# A minibinder for a Paenibacillus thioredoxin family protein

Target sequence: MITLSAAECRQLLWDDRGKHPNELWDALYVHSPFCGTCQLAERMLTIVEQTCPQVTIASVHIQFVPALVHTFQIESVPCLLIWERENADASKEPSKIYAFHSVSYLYEQLRGGEADG

Starting binder, 93 residues: SRREIEYYFRLFARDVDKFLRDLEDLDADEDDALEKLFEASKKFLRSLIRNVRAESENPEEDIKLFLDLMAEFFAEKGMTEIFDRLYREVILN

Predicted complex (target, then binder):
């Protein structure tokens, strides 16, 4: 899982072009060190990424990106933001996932962001 | 910059205060609570160092400022041992 600094996140998500850096990631995992469930959620996402090598997940600590909370109306952490592959525009409204039920569930959500093939 | 470090410190302090209040409400075991606090603080500090080194024009000065604020914060709470442990594991390796 690719870890973004706040600078990388700001540059990729909030530049004037609004383009999703589709060469780098398909989903953004937003979390906090003080979040009780975030460690387990991270392990689940790591397993999903290993199982589906076409999916790249970036991570960021929410404390360093308050603009992310405002832009995407993030209500809590852990949160997984998923962009549709046919519309890899980072400024477009992503799907938000707050419930990390299982590895299988997360795999289906991330695979469902792809065209069937 | 000093303003950014003071901002990050305010977020850290708020998160720790909330964390401690939440554990008191749950009647959590004190030793377990202190270990969870240490682990969360360690993750925050490592992330702060990474972000400061990526963005700051004077990263070592900024990191030192944050550590000074952390040391004072934990000392005021009677938790100097947590800061000493963080310093050994994150700064001294």
């Amino acid at each position: 899982m690719i870890t973004l600094s706040a600078a990388e996140c700001r540059q990729l998500l909030w530049d004037d072009r609004g383009k999703h850096p589709n060469e780098l990631w398909d989903a953004l995992y937003v979390h906090s060190p003080f979040c009780g469930t975030c460690q387990l959620a991270e392990r689940m996402l790591t397993i999903v990424e290993q199982t589906c090598p076409q999916v790249t997940i970036a991570s960021v600590h929410i404390q360093f990106v308050p603009a992310l909370v405002h832009t995407f109306q993030i209500e809590s952490v852990p949160c997984l933001l998923i962009w549709e592959r046919e519309n890899a525009d980072a400024s477009k409204e992503p799907s938000k996932i707050y419930a990390f039920h299982s590895v299988s569930y997360l795999y289906e959500q991330l695979r469902g962001g792809e065209a069937d093939g | 910059s000093r303003r950014e470090i003071e901002y990050y410190f305010r977020l850290f302090a708020r998160d720790v205060d909330k964390f401690l209040r939440d554990l008191e409400d749950l009647d959590a075991d004190e030793d377990d609570a202190l270990e969870k606090l240490f682990e969360a603080s360690k993750k925050f500090l490592r992330s702060l160092i990474r972000n400061v080194r990526a963005e700051s024009e004077n990263p070592e000065e900024d990191i030192k400022l944050f550590l000074d604020l952390m040391a004072e914060f934990f000392a005021e709470k009677g938790m100097t041992e947590i800061f000493d442990r963080l310093y050994r594991e994150v700064i001294l390796n």

The site on this thioredoxin family protein includes a loop carrying Pro33 and Phe34, a patch formed by His61, Gln63 and Phe64, and the N-terminal stretch from Thr3 to Arg10. The binder meets it with helices 1 and 2. All structures here are modeled, and every effect on binding is a prediction drawn from them. Mutations always refer to the binder and are made on the working design, the best one so far.

## Around target Phe34 and Phe64

The first variant combines V16F and L48F. Binder Val16 rests on target Phe34, and Leu48 on target Phe64. The variant seems to bind less strongly than the starting design in the prediction. No reliable pose emerges; either larger ring may crowd the interface.

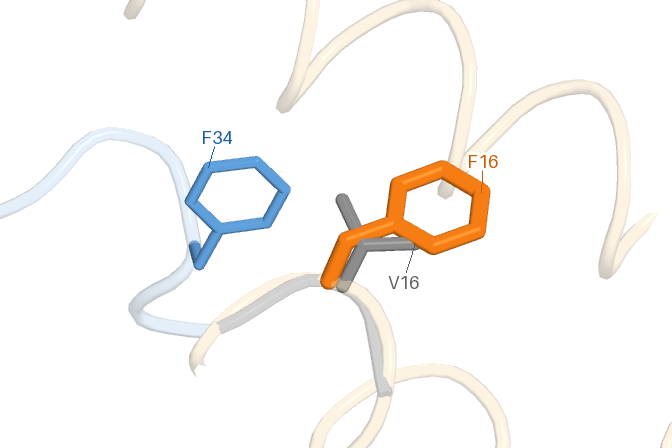
V16F near target Phe34, laid onto the earlier pose, with the old side chain gray, the new one orange and target residues blue. Throughout, dashed lines are the polar contacts of just the one model drawn; the description keeps to bonds found in a majority of the models.

Next come Y8Q, F12K and N51I. Binder Tyr8 lies against target Phe64 and Phe12 against Phe34, while Asn51 touches Ser5 and Phe64 and hydrogen-bonds to the Ala6 backbone. Predicted binding is greatly reduced, and the binder cannot be placed with confidence. Losing aromatic packing and a hydrogen-bonding amide together may be too much.

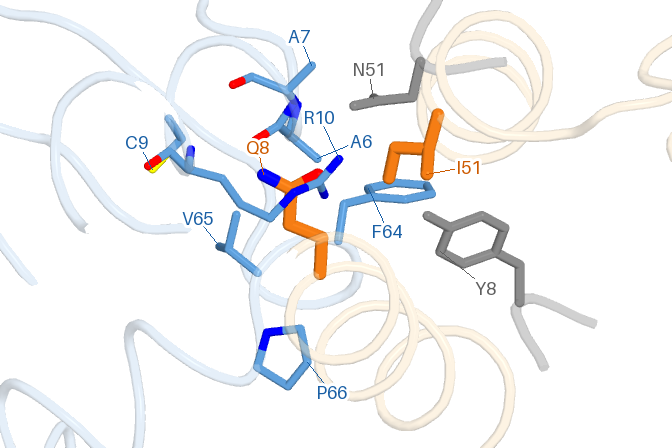
N51I and Y8Q on the earlier pose, near target Ala6, Arg10 and Phe64.

A40Y replaces a binder alanine that sits against target Pro33 and Phe34. The modeled effect on target engagement is a large loss. The pose becomes uncertain, probably because a tyrosine ring cannot fit where a methyl group did.

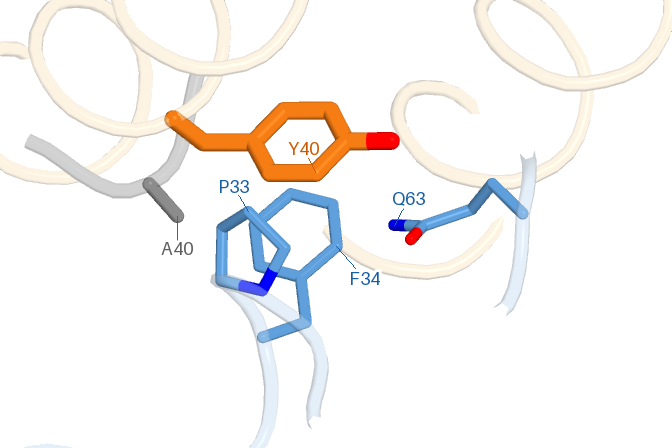
A40Y with target Pro33, Phe34 and Gln63.

F12Q alone removes one of the binder rings touching target Phe34. Predicted affinity holds steady, and the mutation is not kept. Gln12 still meets Phe34, so a ring seems unnecessary here. Elsewhere, binder Lys43 gains a salt bridge to target Glu42, and Ser47 loses touch with Phe64.

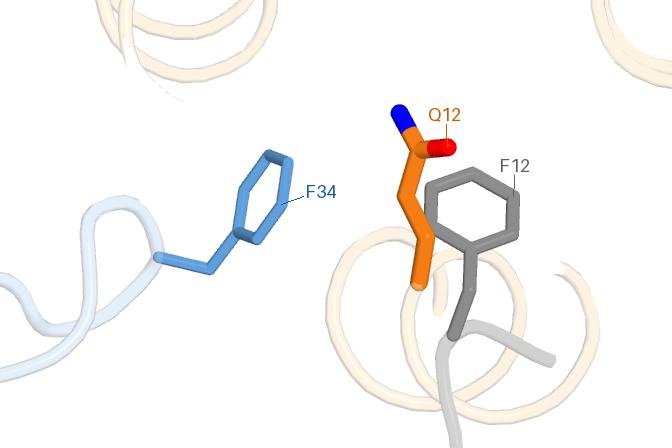
F12Q beside target Phe34.

Y8A, F12G and N51S shorten the binder side chains that reach target Phe64, Phe34 and the Ala6 backbone. This variant is expected to bind far less strongly than the working design. It has no dependable pose. Lost packing is a plausible cause, and glycine may also loosen helix 1.

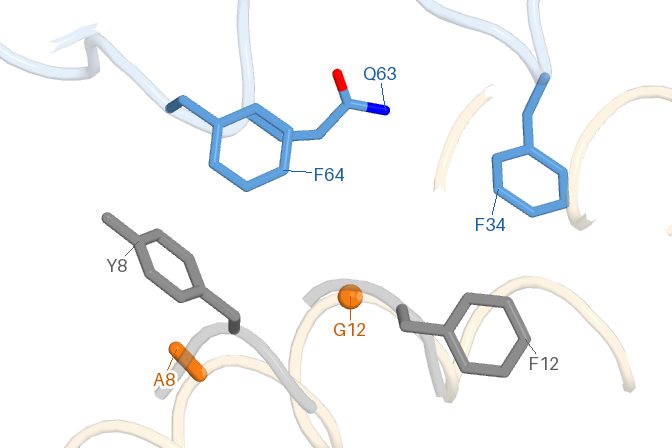
Y8A and F12G on the earlier pose, with target Phe34, Gln63 and Phe64.

## Target His61 and the neighboring loop

K43E reverses the charge of a binder lysine that leans on target Pro33. Predicted binding is greatly improved, and this becomes the working design. Glu43 keeps the Pro33 contact, and it also packs against and hydrogen-bonds to target His61. A carboxylate can accept a hydrogen bond from the histidine ring, which likely explains the gain.

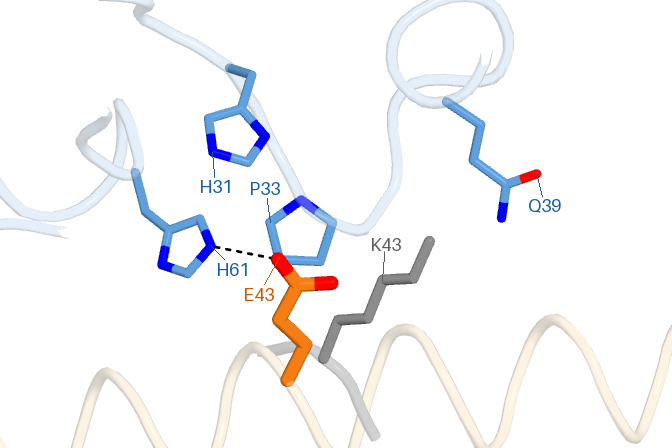
K43E among target His31, Pro33, Gln39 and His61.

The next variant carries D15G, V16T and E55Y. Binder Asp15 and Val16 both touch target Phe34, and Asp15 hydrogen-bonds to Gln63. Glu55 packs on target Ala7, bonds to its backbone and forms a salt bridge with Arg10. Modeled engagement falls far below that of the working design. Gly15 and Thr16 only graze Phe34, and Tyr55 finds no lasting partner. Although binder Phe44 now reaches Pro33, the combined losses apparently outweigh that.

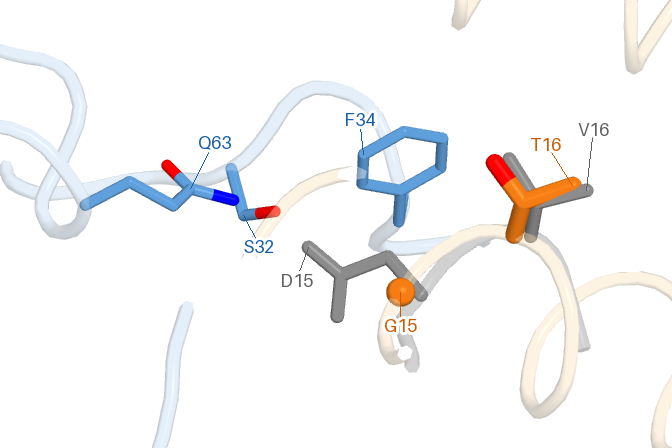
D15G and V16T near target Ser32, Phe34 and Gln63.

F19Y, L34R and S47M arrive together. In the working design, binder Phe19 and Leu34 make no consistent target contact, while Ser47 hydrogen-bonds to target His61 and touches both His61 and Phe64. Predicted affinity improves, and all three mutations are carried forward. Tyr19 lies against target Phe34, Arg34 makes no stable contact, and Met47 packs on His61 and Phe64 without the hydrogen bond. Extra packing from the tyrosine or methionine may be responsible, but their contributions cannot be separated.

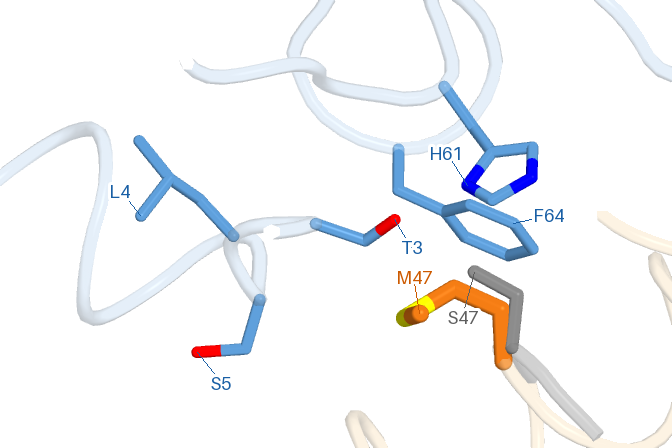
S47M with target His61, Phe64 and Thr3 to Ser5.

F44Y and M47V alter the middle of helix 2, where binder Phe44 touches target Phe34, Gln63 and Phe64, and Met47 covers His61 and Phe64. The modeled variant appears to bind less strongly than the working design. Both new residues keep those partners, but binder Asp15 loses its hydrogen bond to Gln63. The added hydroxyl might disturb that region, or the shorter valine might fill its space less well.

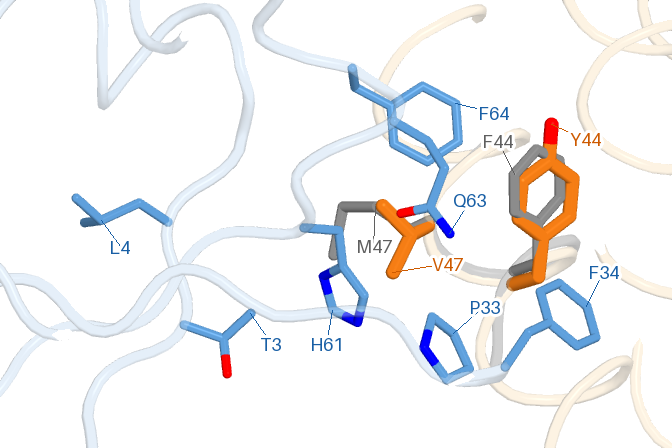
F44Y and M47V facing target Phe34, His61, Gln63 and Phe64.

E43K and M47N change two binder neighbors of target His61: the glutamate that bonds to it and touches Pro33, and the methionine that also reaches Phe64. Predicted binding is sharply reduced. Lys43 retains only Pro33, while Asn47 touches His61 and Phe64 and makes its own hydrogen bond to His61. Given the earlier K43E result, losing the glutamate probably matters, though the asparagine may contribute.

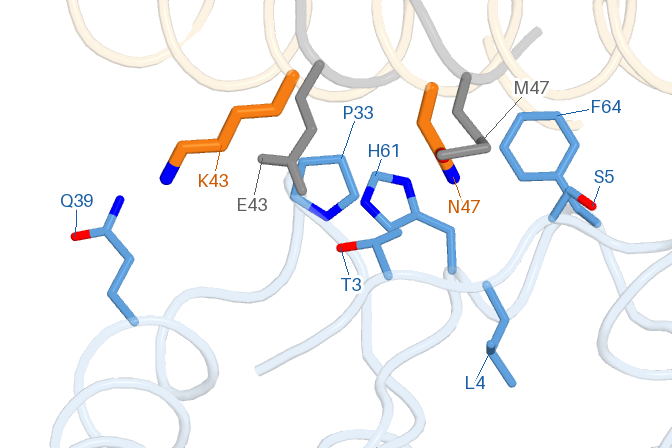
M47N and E43K near target Pro33, His61 and Phe64.

F44P puts proline in place of the binder ring that spans target Phe34, Gln63 and Phe64. The computed effect on engagement is a steep drop, with no trustworthy pose. Proline removes the ring and lacks the backbone NH that a helix relies on, so both packing and helix 2 probably suffer.

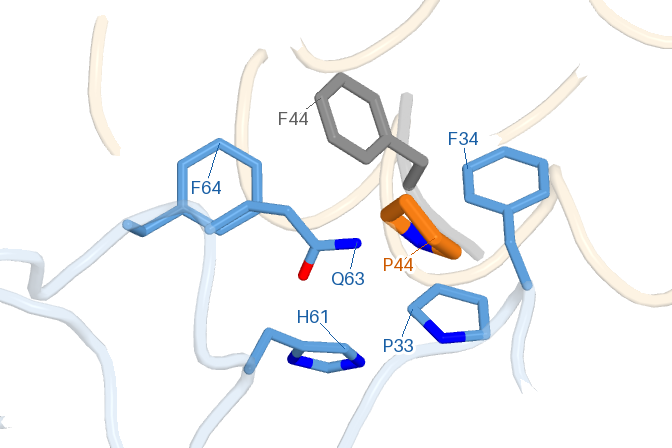
F44P on the earlier pose, with target Pro33, Phe34, His61, Gln63 and Phe64.

## The target's N-terminal stretch and the binder's periphery

L11I and A54E are paired next. Binder Leu11 touches target Gln63, and Ala54 has no regular partner. Predicted affinity rises, making this the working design. Ile11 keeps the Gln63 contact, while Glu54 hydrogen-bonds to target Ser5, despite sitting near the like charge of target Glu8. The new bond is a plausible source of the gain, though isoleucine may also help.

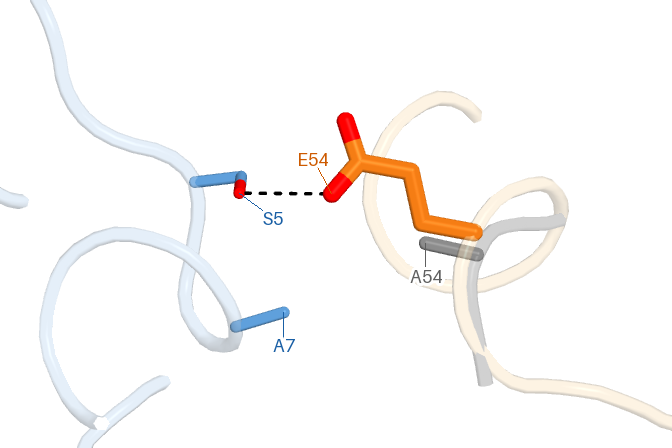
A54E beside target Ser5 and Ala7.

A40V modestly enlarges the binder alanine facing target Pro33 and Phe34. The variant is predicted to bind less strongly than the working design. Val40 touches the same residues, so the contacts alone do not explain the decline. Together with A40Y, it suggests there is little spare room here.

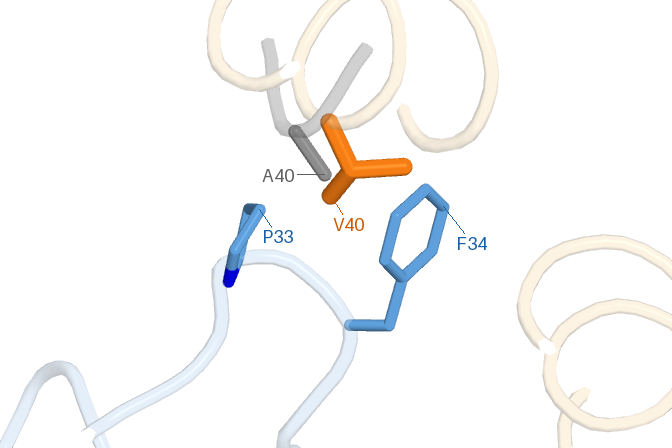
A40V against target Pro33 and Phe34.

V16H and A71R change the binder valine on target Phe34 and a helix 3 alanine with no stable target contact. Predicted binding is essentially unchanged, so the working design stays. His16 still meets Phe34, Arg71 finds no partner, and binder Tyr19 picks up target Gly36. Position 16 therefore seems able to accommodate some rings.

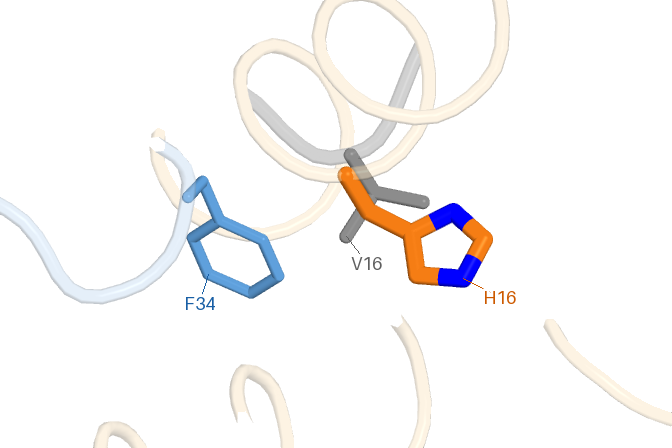
V16H beside target Phe34.

E54R reverses the charge of the binder glutamate that bonds to target Ser5 near Glu8. Modeled engagement is reduced relative to the working design. Arg54 rests on target Ala7 without bonding to Ser5, and binder Asn51 loses contact with Phe64. Those losses appear to matter more than relieving the repulsion from Glu8.

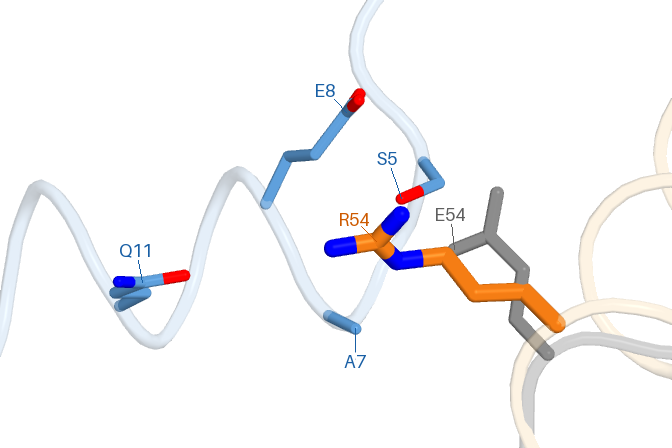
E54R with target Ser5, Ala7, Glu8 and Gln11.

D29S changes a binder loop residue that makes no sustained target contact. Predicted affinity stays about level, and the mutation is not adopted. Ser29 is likewise out of reach of the target, which fits the lack of effect.

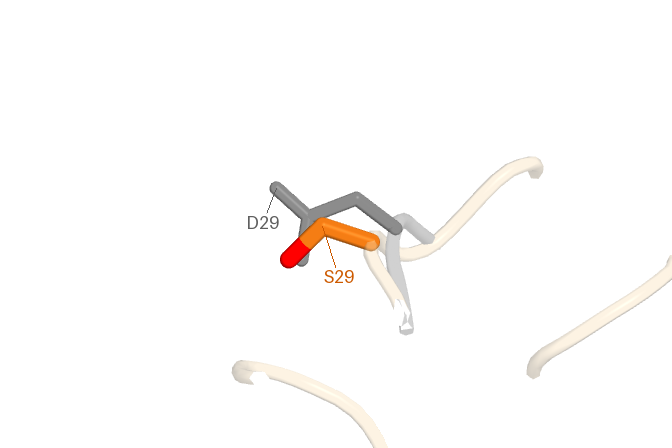
D29S, with no target residue close enough to draw.

## What this target wants from a binder

The best design carries L11I, F19Y, L34R, K43E, S47M and A54E. It has a confidently modeled interface and is predicted to bind far better than the start.

Final binder: SRREIEYYFRIFARDVDKYLRDLEDLDADEDDAREKLFEASKEFLRMLIRNVREESENPEEDIKLFLDLMAEFFAEKGMTEIFDRLYREVILN

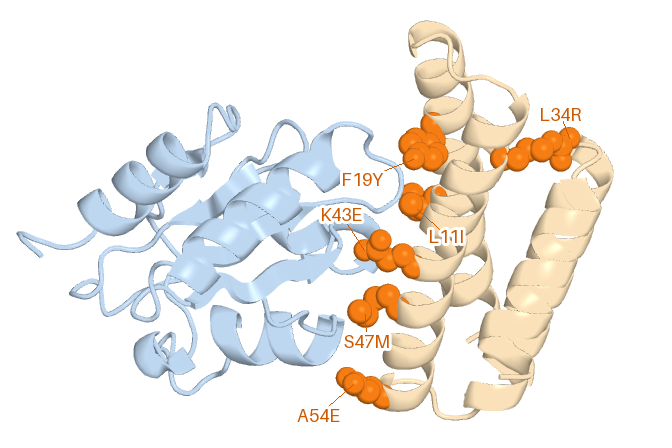
The final complex, with the target pale blue, the binder pale orange and side chains that differ from the start as orange spheres.

The predictions favor close packing around the target's two exposed phenylalanines. Binder Phe12, Asp15, Val16, Tyr19 and Ala40 surround target Phe34, while Tyr8, Met47, Leu48 and Asn51 meet Phe64, and Phe44 bridges both. Position 40 does best as a small alanine and position 44 as phenylalanine. Methionine is favored at 47, though it was never tested alone. Positions 12 and 16 appear more forgiving, accepting glutamine and histidine respectively.

Around this core, the predictions favor side chains that accept hydrogen bonds. The clearest case is binder Glu43 with target His61, followed by Glu54 with Ser5. The final model also pairs binder Asp15 with target Gln63, Asn51 with the Ala6 backbone, Glu55 with Arg10, and Arg50 with Glu8 and the Thr3 backbone, although none of these was tested singly.

The predictions argue against bulk at position 40, proline at 44, positive charge in place of the glutamates at 43 and 54, and stripping away several interface contacts at once.